The target is a ferrous iron transporter FeoA-like domain-containing protein from Verrucomicrobiota.

Target sequence: MSVTPLSQLLPGQYGKLASLNPERSVDQRLMALGLLPGMVLKLVRKAPLGDPLAIEFAGQVVSLRLTEAQNILIDVAADCPIQRPRPPA

Starting minibinder sequence: HERRFLAYIYDQDTDEIIKEKEITEEQDYKVSKNDNIGEILRDLGFDIDEDLIEDTGRPVEGIGDDGDNPAMMIDFKIDGEPLVLSKFEIN

Predicted complex (target, then binder):
């Protein structure tokens, strides 16, 4: 099981959202934007100070604080994005 | 005292921080709903010639738990150099 905090992905890296905590406001906002466990996301950018970070999912890009990203768990399987006709998994 | 915020501009290709300043909560609030990079830079007090801004990317919306003052990233270019304005609360 290869689960890591979102904050530890490298720019350009994809991963699947492993879980959300519906009691956290940030997680509720992610769900409201359509991000749910099992969905693929990409780490687009890390600012040079390590904060904030940008992620892409479902055709949208949002930024997160480093402390928020540290609490978001990602399965780092090397899956193809939904842009392909048939994802491997 | 008021909440503290950091704003900085960095080179997207080199990650070099070009300009950096602490901004007030009032400044942060004023720019949080704006997507015009020239107005944002002016309102934050960065000394950037707005006439040199060639391109603006779509603002990257923050989802932080700071109410109306989320973290922000916005791409822009000056003289073909890709730059990023970032801001976030430092407390």
């Amino acid at each position: 099981m290869s689960v890591t905090p979102l904050s530890q992905l490298l720019p350009g890296q994809y991963g699947k959202l492993a879980s959300l905590n519906p009691e956290r406001s940030v997680d509720q906002r992610l769900m409201a934007l359509g991000l749910l466990p099992g969905m693929v996301l990409k780490l687009v950018r890390k600012a040079p100070l390590g904060d904030p970070l940008a992620i892409e999912f479902a055709g949208q890009v949002v930024s997160l604080r480093l402390t928020e990203a540290q609490n978001i768990l990602i399965d780092v399987a090397a899956d193809c994005p939904i842009q392909r006709p048939r994802p491997p998994a | 005292h008021e909440r503290r915020f950091l704003a900085y501009i960095y080179d997207q290709d080199t990650d070099e921080i070009i300009k950096e300043k602490e901004i007030t909560e009032e400044q942060d609030y004023k720019v949080s709903k704006n997507d015009n990079i020239g107005e944002i830079l002016r309102d934050l007090g960065f000394d950037i010639d707005e006439d040199l801004i060639e391109d603006t990317g779509r603002p990257v919306e923050g989802i932080g738990d700071d109410g109306d003052n989320p973290a922000m990233m916005i791409d822009f270019k000056i003289d073909g150099e890709p730059l990023v304005l970032s801001k976030f609360e430092i407390n």

All structures and effects on binding described here come from computation, not experiment.

## Trial 1

What does E61I/M72Q, in a loop and strand 3, do to the starting binder?

Predicted affinity is far higher, and this variant becomes the working design. Binder I61 keeps the glutamate's backbone hydrogen bond to target S63, while Q72 grazes target P52 and S63, where methionine had no steady contact. Elsewhere, binder Y8 gains a hydrogen bond to the target L49 backbone, although binder Q12 loses one to target R45. Neither mutation can be credited alone.

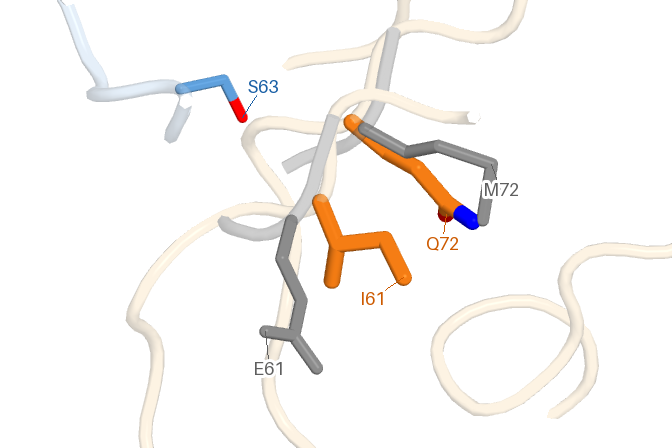
E61I/M72Q is shown near target S63, with old side chains in gray, new ones in orange and the target in blue. Only one of the repeated predictions is pictured each time, with dashes for its possible hydrogen bonds; the discussion ignores those that don't recur across predictions.

## Trial 2

Does N91V, at the binder's C terminus, make a difference?

It is predicted to be harmful, so N91 stays. The asparagine has no lasting target contact, and valine only brushes target R65. Binder Y8 regains contact with target A47, but binder F88 loses target P52. The added hydrophobic surface may find too little to bury against.

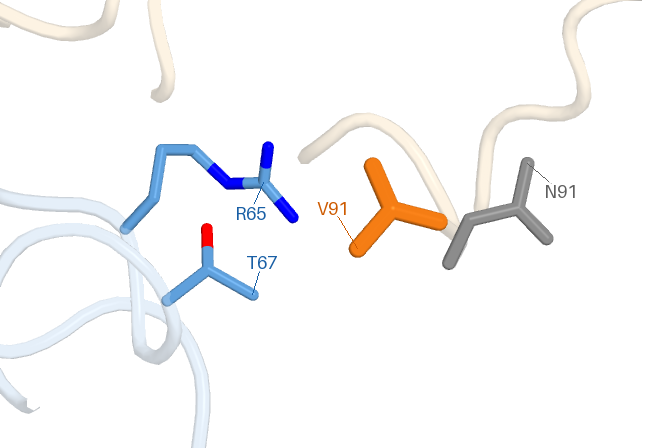
N91V appears with target R65 and T67.

## Trial 3

How does the binder fare with I61P/G62S/Q72M, which alters the loop and restores methionine in strand 3?

It is predicted to bind better and becomes the working design. Binder P61 retains the backbone pairing with target S63, and the backbone at binder positions 60 and 61 forms further hydrogen bonds to that serine. Binder S62 and M72 touch the target only lightly. Proline in place of isoleucine and serine in place of glycine could both steady the loop, though their effects are not separated.

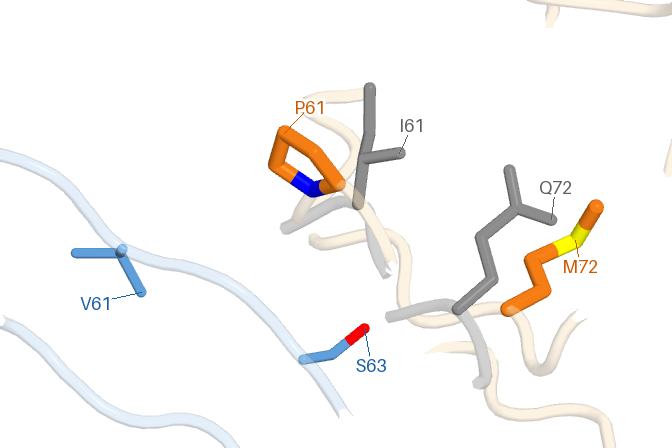
I61P and Q72M are drawn with target V61 and S63.

## Trial 4

What follows from F88I in the binder's strand 4?

The result is a better predicted binder, and I88 is carried forward. Phenylalanine lies against target D51 and R65, whereas isoleucine lies against target L49 and D51. The gain belongs to this one mutation, and suggests that a compact aliphatic side chain suits this target loop better than an aromatic ring.

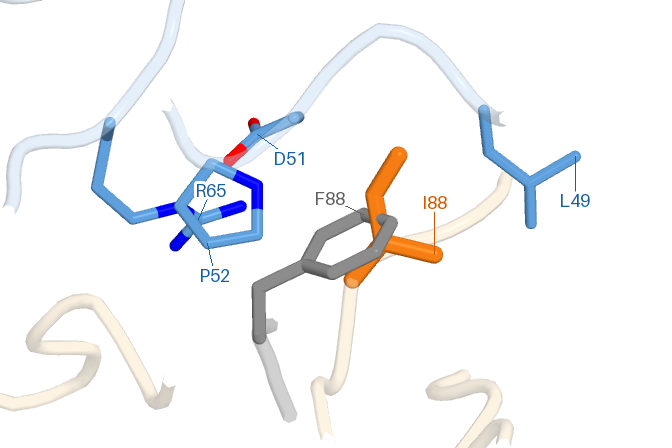
F88I is shown among target L49, D51, P52 and R65.

## Trial 5

How does P70R/M73Y, in strand 3 and the loop before it, compare with the working design?

It is far inferior by the score and is dropped. Binder position 70 skims target R65 with either side chain. Binder M73 reaches target R45, P52, L53, A54 and S63, but tyrosine gives up L53 and S63, and binder V60 loses its hydrogen bond to target S63. A rigid ring may follow this surface less well than flexible methionine, and removing proline may also loosen the loop.

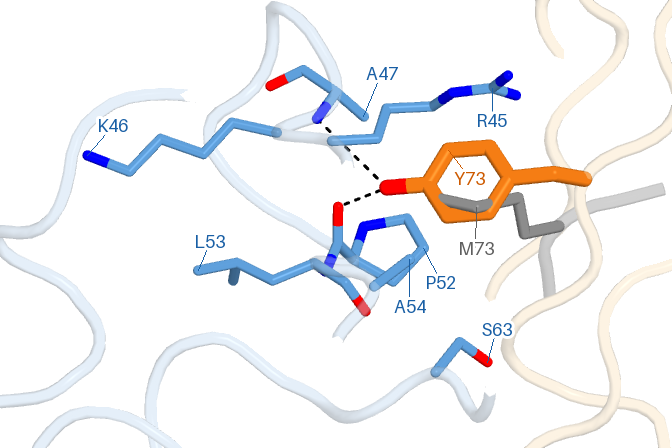
M73Y is shown with target residues including R45, P52, L53, A54 and S63.

## Trial 6

What is the effect of the loop mutations V60Y/P61I/G64E?

Predicted affinity is lower, and none is kept. Binder Y60 gains a hydrogen bond to target R45 and contact with A54, but loses valine's contact with target V62 and its backbone hydrogen bond to S63. Binder I61 pairs with the backbone of target V61 as well as S63, yet lacks proline's additional bond to S63. Binder E64 only grazes target R29 and E68. The new interactions apparently do not repay the altered fit along the target strand.

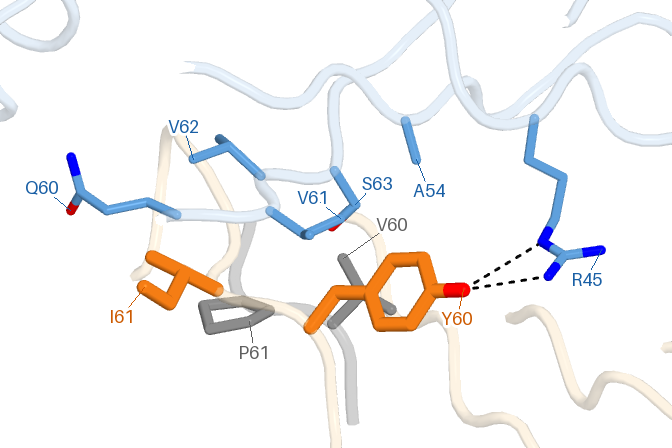
V60Y and P61I appear with target R45, A54 and Q60 through S63.

## Trial 7

Does D28Y, in the binder's helix 1, matter?

The variant is predicted to bind far worse, so D28 remains. Aspartate makes no steady target contact, and the tyrosine variant cannot be placed on the target with confidence. Contacts do not explain this result, though an effect on the binder's own fold is possible.

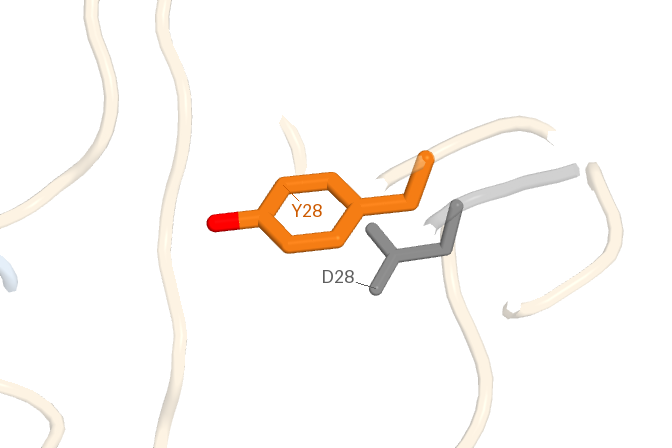
D28Y is shown with the variant laid onto the earlier design's pose, with no target residue near enough to draw.

## Trial 8

What happens when D15N/E20K replaces acidic residues in a binder loop and strand 2?

The pair is predicted to be helpful and joins the working design. Binder D15 only brushes target K46 and P48, whereas N15 hydrogen-bonds to the K46 backbone and rests on P48. An amide can donate a hydrogen bond, which a charged carboxylate cannot, and this may contribute. Binder K20 just reaches target L49, where glutamate had no steady contact, and its reversed charge could matter too.

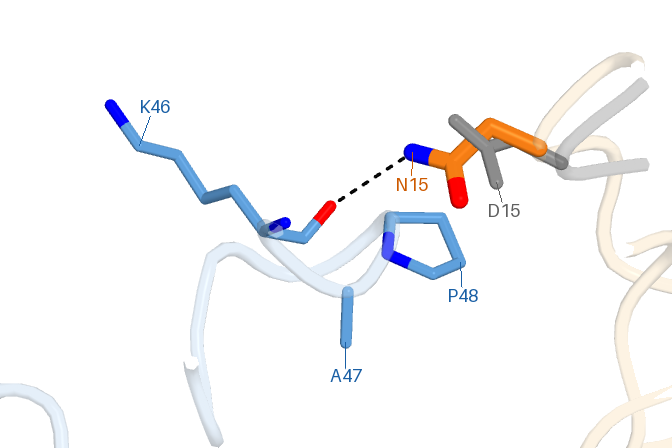
D15N is drawn beside target K46, A47 and P48.

## Trial 9

How does the binder respond to Y8G/S62A, in strand 1 and the loop beside target S63?

It becomes a far poorer predicted binder, and both mutations are discarded. Binder Y8 covers target A47, P48 and L49 and hydrogen-bonds to the D51 backbone, and glycine retains none of this. Binder position 62 makes only glancing contact before and after, so the missing tyrosine is the likelier cause.

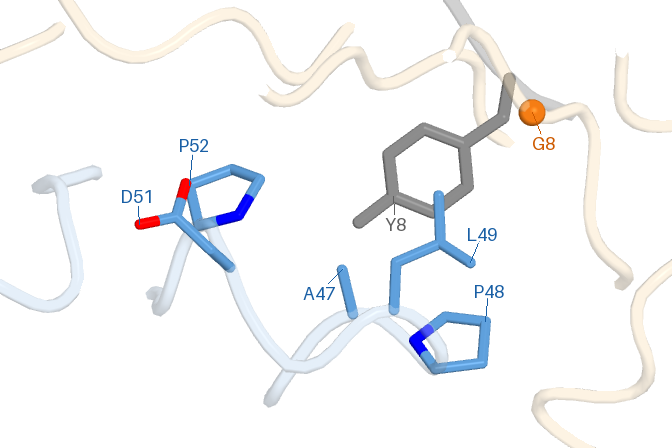
Y8G appears with target A47, P48, L49, D51 and P52.

## Trial 10

Where does Y8R/N15L/E89I, spanning strand 1, a loop and strand 4, stand?

Its predicted affinity is much lower, leaving the working design unchanged. Binder R8 hydrogen-bonds to the backbone of target P48 and D51 but lacks the tyrosine ring's packing. Binder L15 loses the hydrogen bond to target K46, while I89 preserves the backbone bond to target R65. Polar contacts at binder position 8 seem a poor substitute for nonpolar cover, although the other mutations may share the cost.

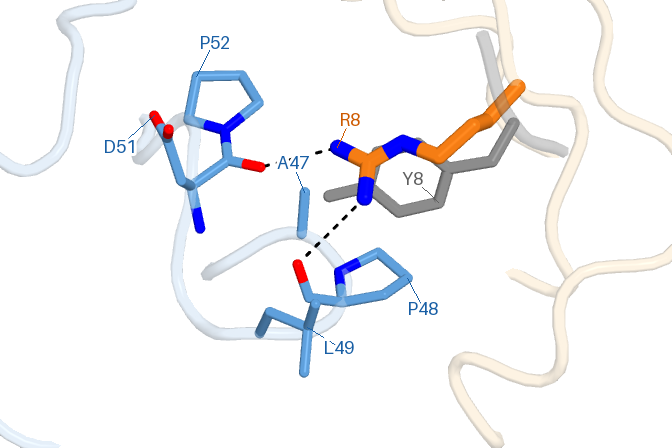
Y8R is shown against target A47, P48, L49, D51 and P52.

## Trial 11

What comes of P61K/S86V, in a binder loop and strand 4?

The combination is predicted to be very harmful and is not retained. Binder K61 keeps the backbone pairing with target S63 but loses the additional hydrogen bond, while V86 meets target P52 as serine does. Farther off, binder Y8 and N15 lose their hydrogen bonds to target D51 and K46, respectively. The mutations may therefore shift how the whole binder sits.

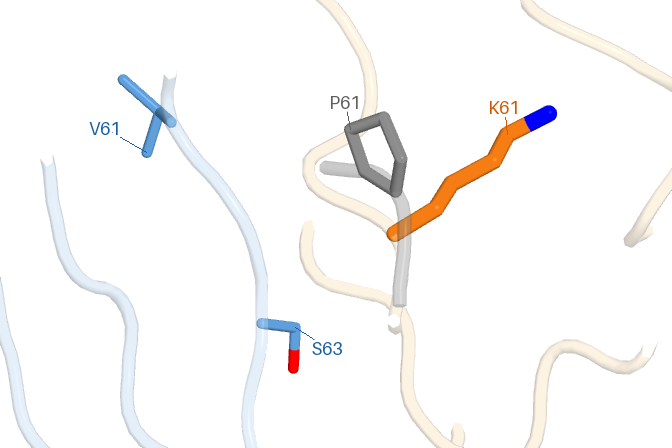
P61K is drawn with target V61 and S63.

## Trial 12

How do the larger side chains of Y8W/S62H/I63F perform?

This variant is predicted to bind worse and is set aside. In strand 1, binder W8 contacts target P48, D51 and P52, giving up A47, L49 and the hydrogen bond to D51. In the loop, binder H62 gains contact with target L64 and a hydrogen bond to E68. Binder F63 keeps isoleucine's contacts with target L30, V62 and L64 and extends to V26, R29 and L33, but loses a backbone hydrogen bond to R29. Broader contact need not mean a better fit.

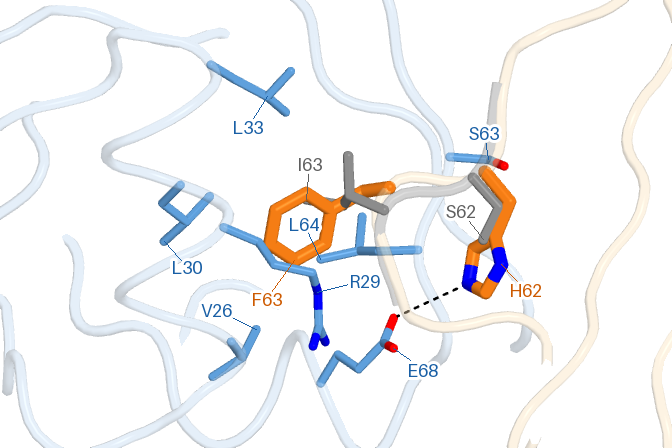
I63F and S62H appear among target V26, R29, L30, L33, S63, L64 and E68.

## Trial 13

What does Q12A/L41F, in a binder loop and helix 2, change?

By the score it is inferior, so the working design stands. Alanine removes binder Q12's faint contact with target R45, and binder position 41 has no steady target contact in either form. The interface offers little explanation; phenylalanine might disturb packing within the binder.

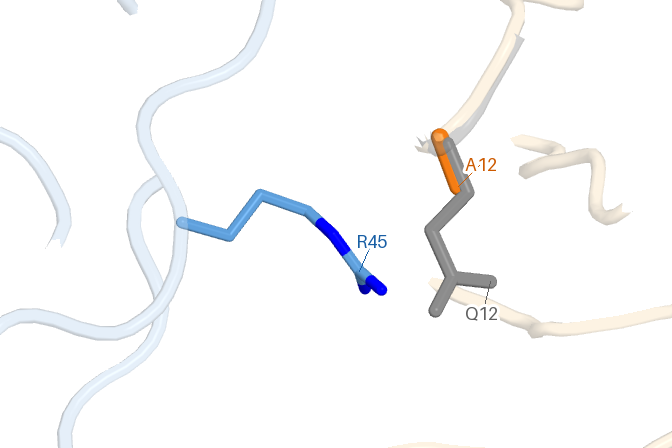
Q12A is shown near target R45.

## Trial 14

How does the loop mutation I63W fare on its own?

Predicted affinity is lower, and binder I63 stays. Tryptophan keeps the backbone pairing with target S63 and the contacts with L30, V62 and L64, and also reaches target V26, L33, I55 and I72. However, the backbone hydrogen bond to target R29 disappears, and binder M73, V84 and I88 lose contact with target S63, R45 and P52, respectively. As may be true of phenylalanine, the ring seems to enter this hydrophobic pocket at a cost to the surrounding fit.

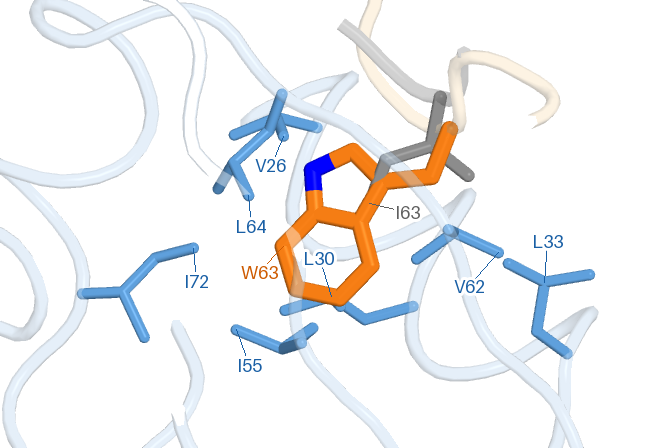
I63W is drawn among target V26, L30, L33, I55, V62, L64 and I72.

## Trial 15

What results from N15D/S86T, which restores the loop's aspartate and adds a methyl group in strand 4?

The variant is a poorer predicted binder and is not kept. Binder D15 loses the hydrogen bond to the target K46 backbone and only skims P48, while binder T86 still rests on target P52. This supports a role for the amide at position 15, although threonine could also carry a cost.

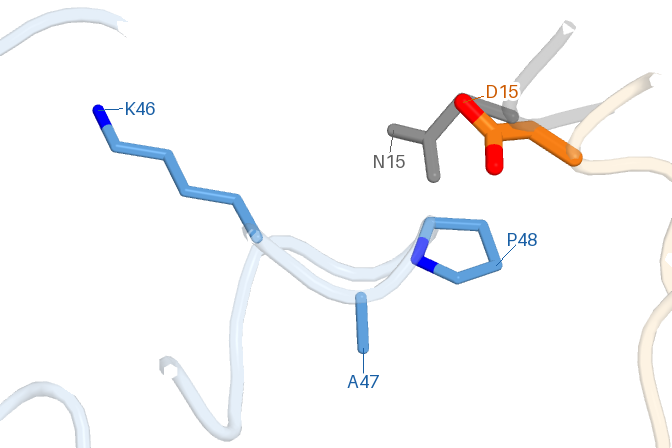
N15D appears beside target K46, A47 and P48.

## Trial 16

How does I17Y/P61M/I88Y, in two loops and strand 4, affect the binder?

It is predicted to bind far worse, and all three mutations are dropped. In the working design, binder I17 lies against target P48 and L49, binder P61 bonds to target S63, and binder I88 meets target D51, P52 and R65. The variant has no reliable modelled placement, so the loss cannot be traced to a particular contact.

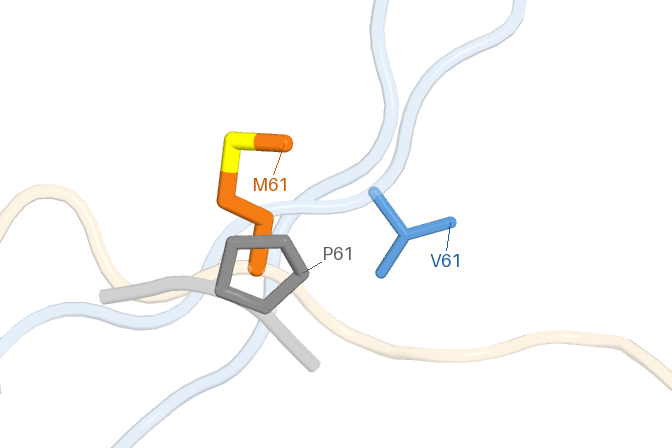
P61M is shown with target V61.

## Trial 17

What is the outcome of Q12A/I88H, in a loop and strand 4?

Predicted affinity is far lower, and the working design is retained. Binder A12 grazes target R45 much as glutamine does. Binder H88 contacts target L49 in place of D51, P52 and R65, and neighbouring E89 loses its backbone hydrogen bond to target R65. The polar ring is a plausible cause, but Q12A, also present in trial 13, cannot be cleared.

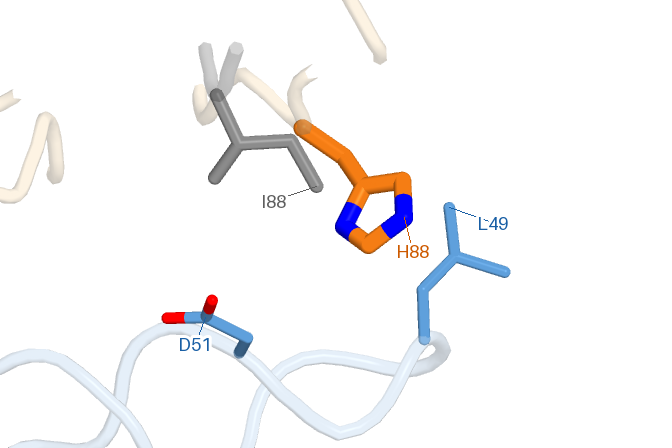
I88H is drawn with target L49 and D51, with the old binder laid onto the new pose.

## Trial 18

How does P61F/I88E, in a loop and strand 4, compare?

It is a much poorer predicted binder and is not adopted. Binder F61 keeps the backbone pairing with target S63 but not the additional hydrogen bond. Binder E88 loses isoleucine's packing and places a negative charge near target D51, while binder E89 again loses its bond to target R65. Charge repulsion probably contributes, perhaps alongside a looser loop without proline.

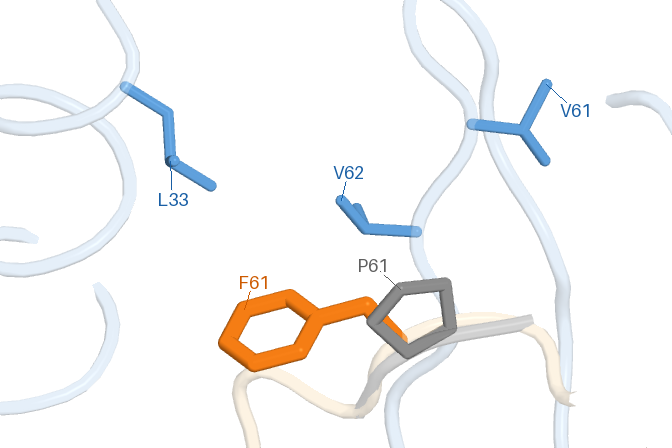
P61F appears with target L33, V61 and V62.

## What the predictions favor

The best design overall is the working design from trial 8. It differs from the start by D15N/E20K/E61P/G62S/F88I, has far higher predicted affinity, and forms a confidently modelled interface.

Final sequence: HERRFLAYIYDQDTNEIIKKKEITEEQDYKVSKNDNIGEILRDLGFDIDEDLIEDTGRPVPSIGDDGDNPAMMIDFKIDGEPLVLSKIEIN

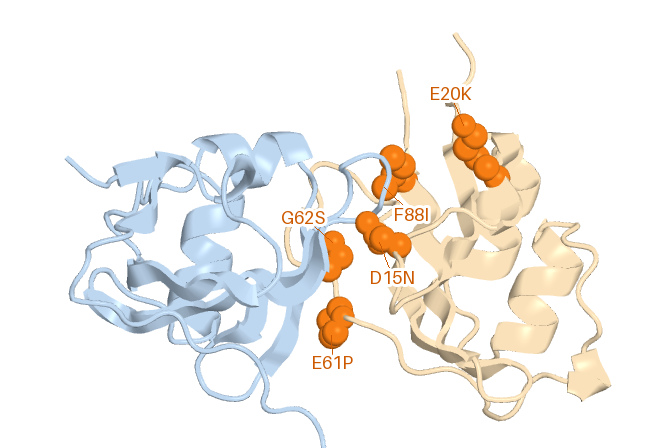
The whole final complex shows the target in pale blue and the binder in pale orange, with side chains that differ from the start as orange spheres.

Along target V61 to L64, the predictions favor a binder loop that hydrogen-bonds to target S63 through its backbone, with valine at binder position 60 and proline at 61. At binder position 63, a medium-sized aliphatic side chain suits target L30, V62 and L64. Variants with aromatic rings there reach farther yet are predicted to bind worse.

Around target K46 to P52, they favor nonpolar cover combined with hydrogen bonds to the backbone. Binder Y8 and N15 supply both, supported by packing from Y10, I17 and the small S86. Compact, hydrophobic binder I88 fits beside target D51, P52 and R65. Flexible binder M73 spans target R45, P52, A54 and S63, while binder V84 contacts target R45 and binder D75 forms a salt bridge with it.

The predictions argue against rings or a negative charge at binder position 88, extra bulk at 60, 63 or 73, and replacing Y8 or P61, although much of this evidence comes from combined mutations. They also favor keeping binder D28 and N91, where single mutations lower predicted affinity even though neither original residue steadily contacts the target.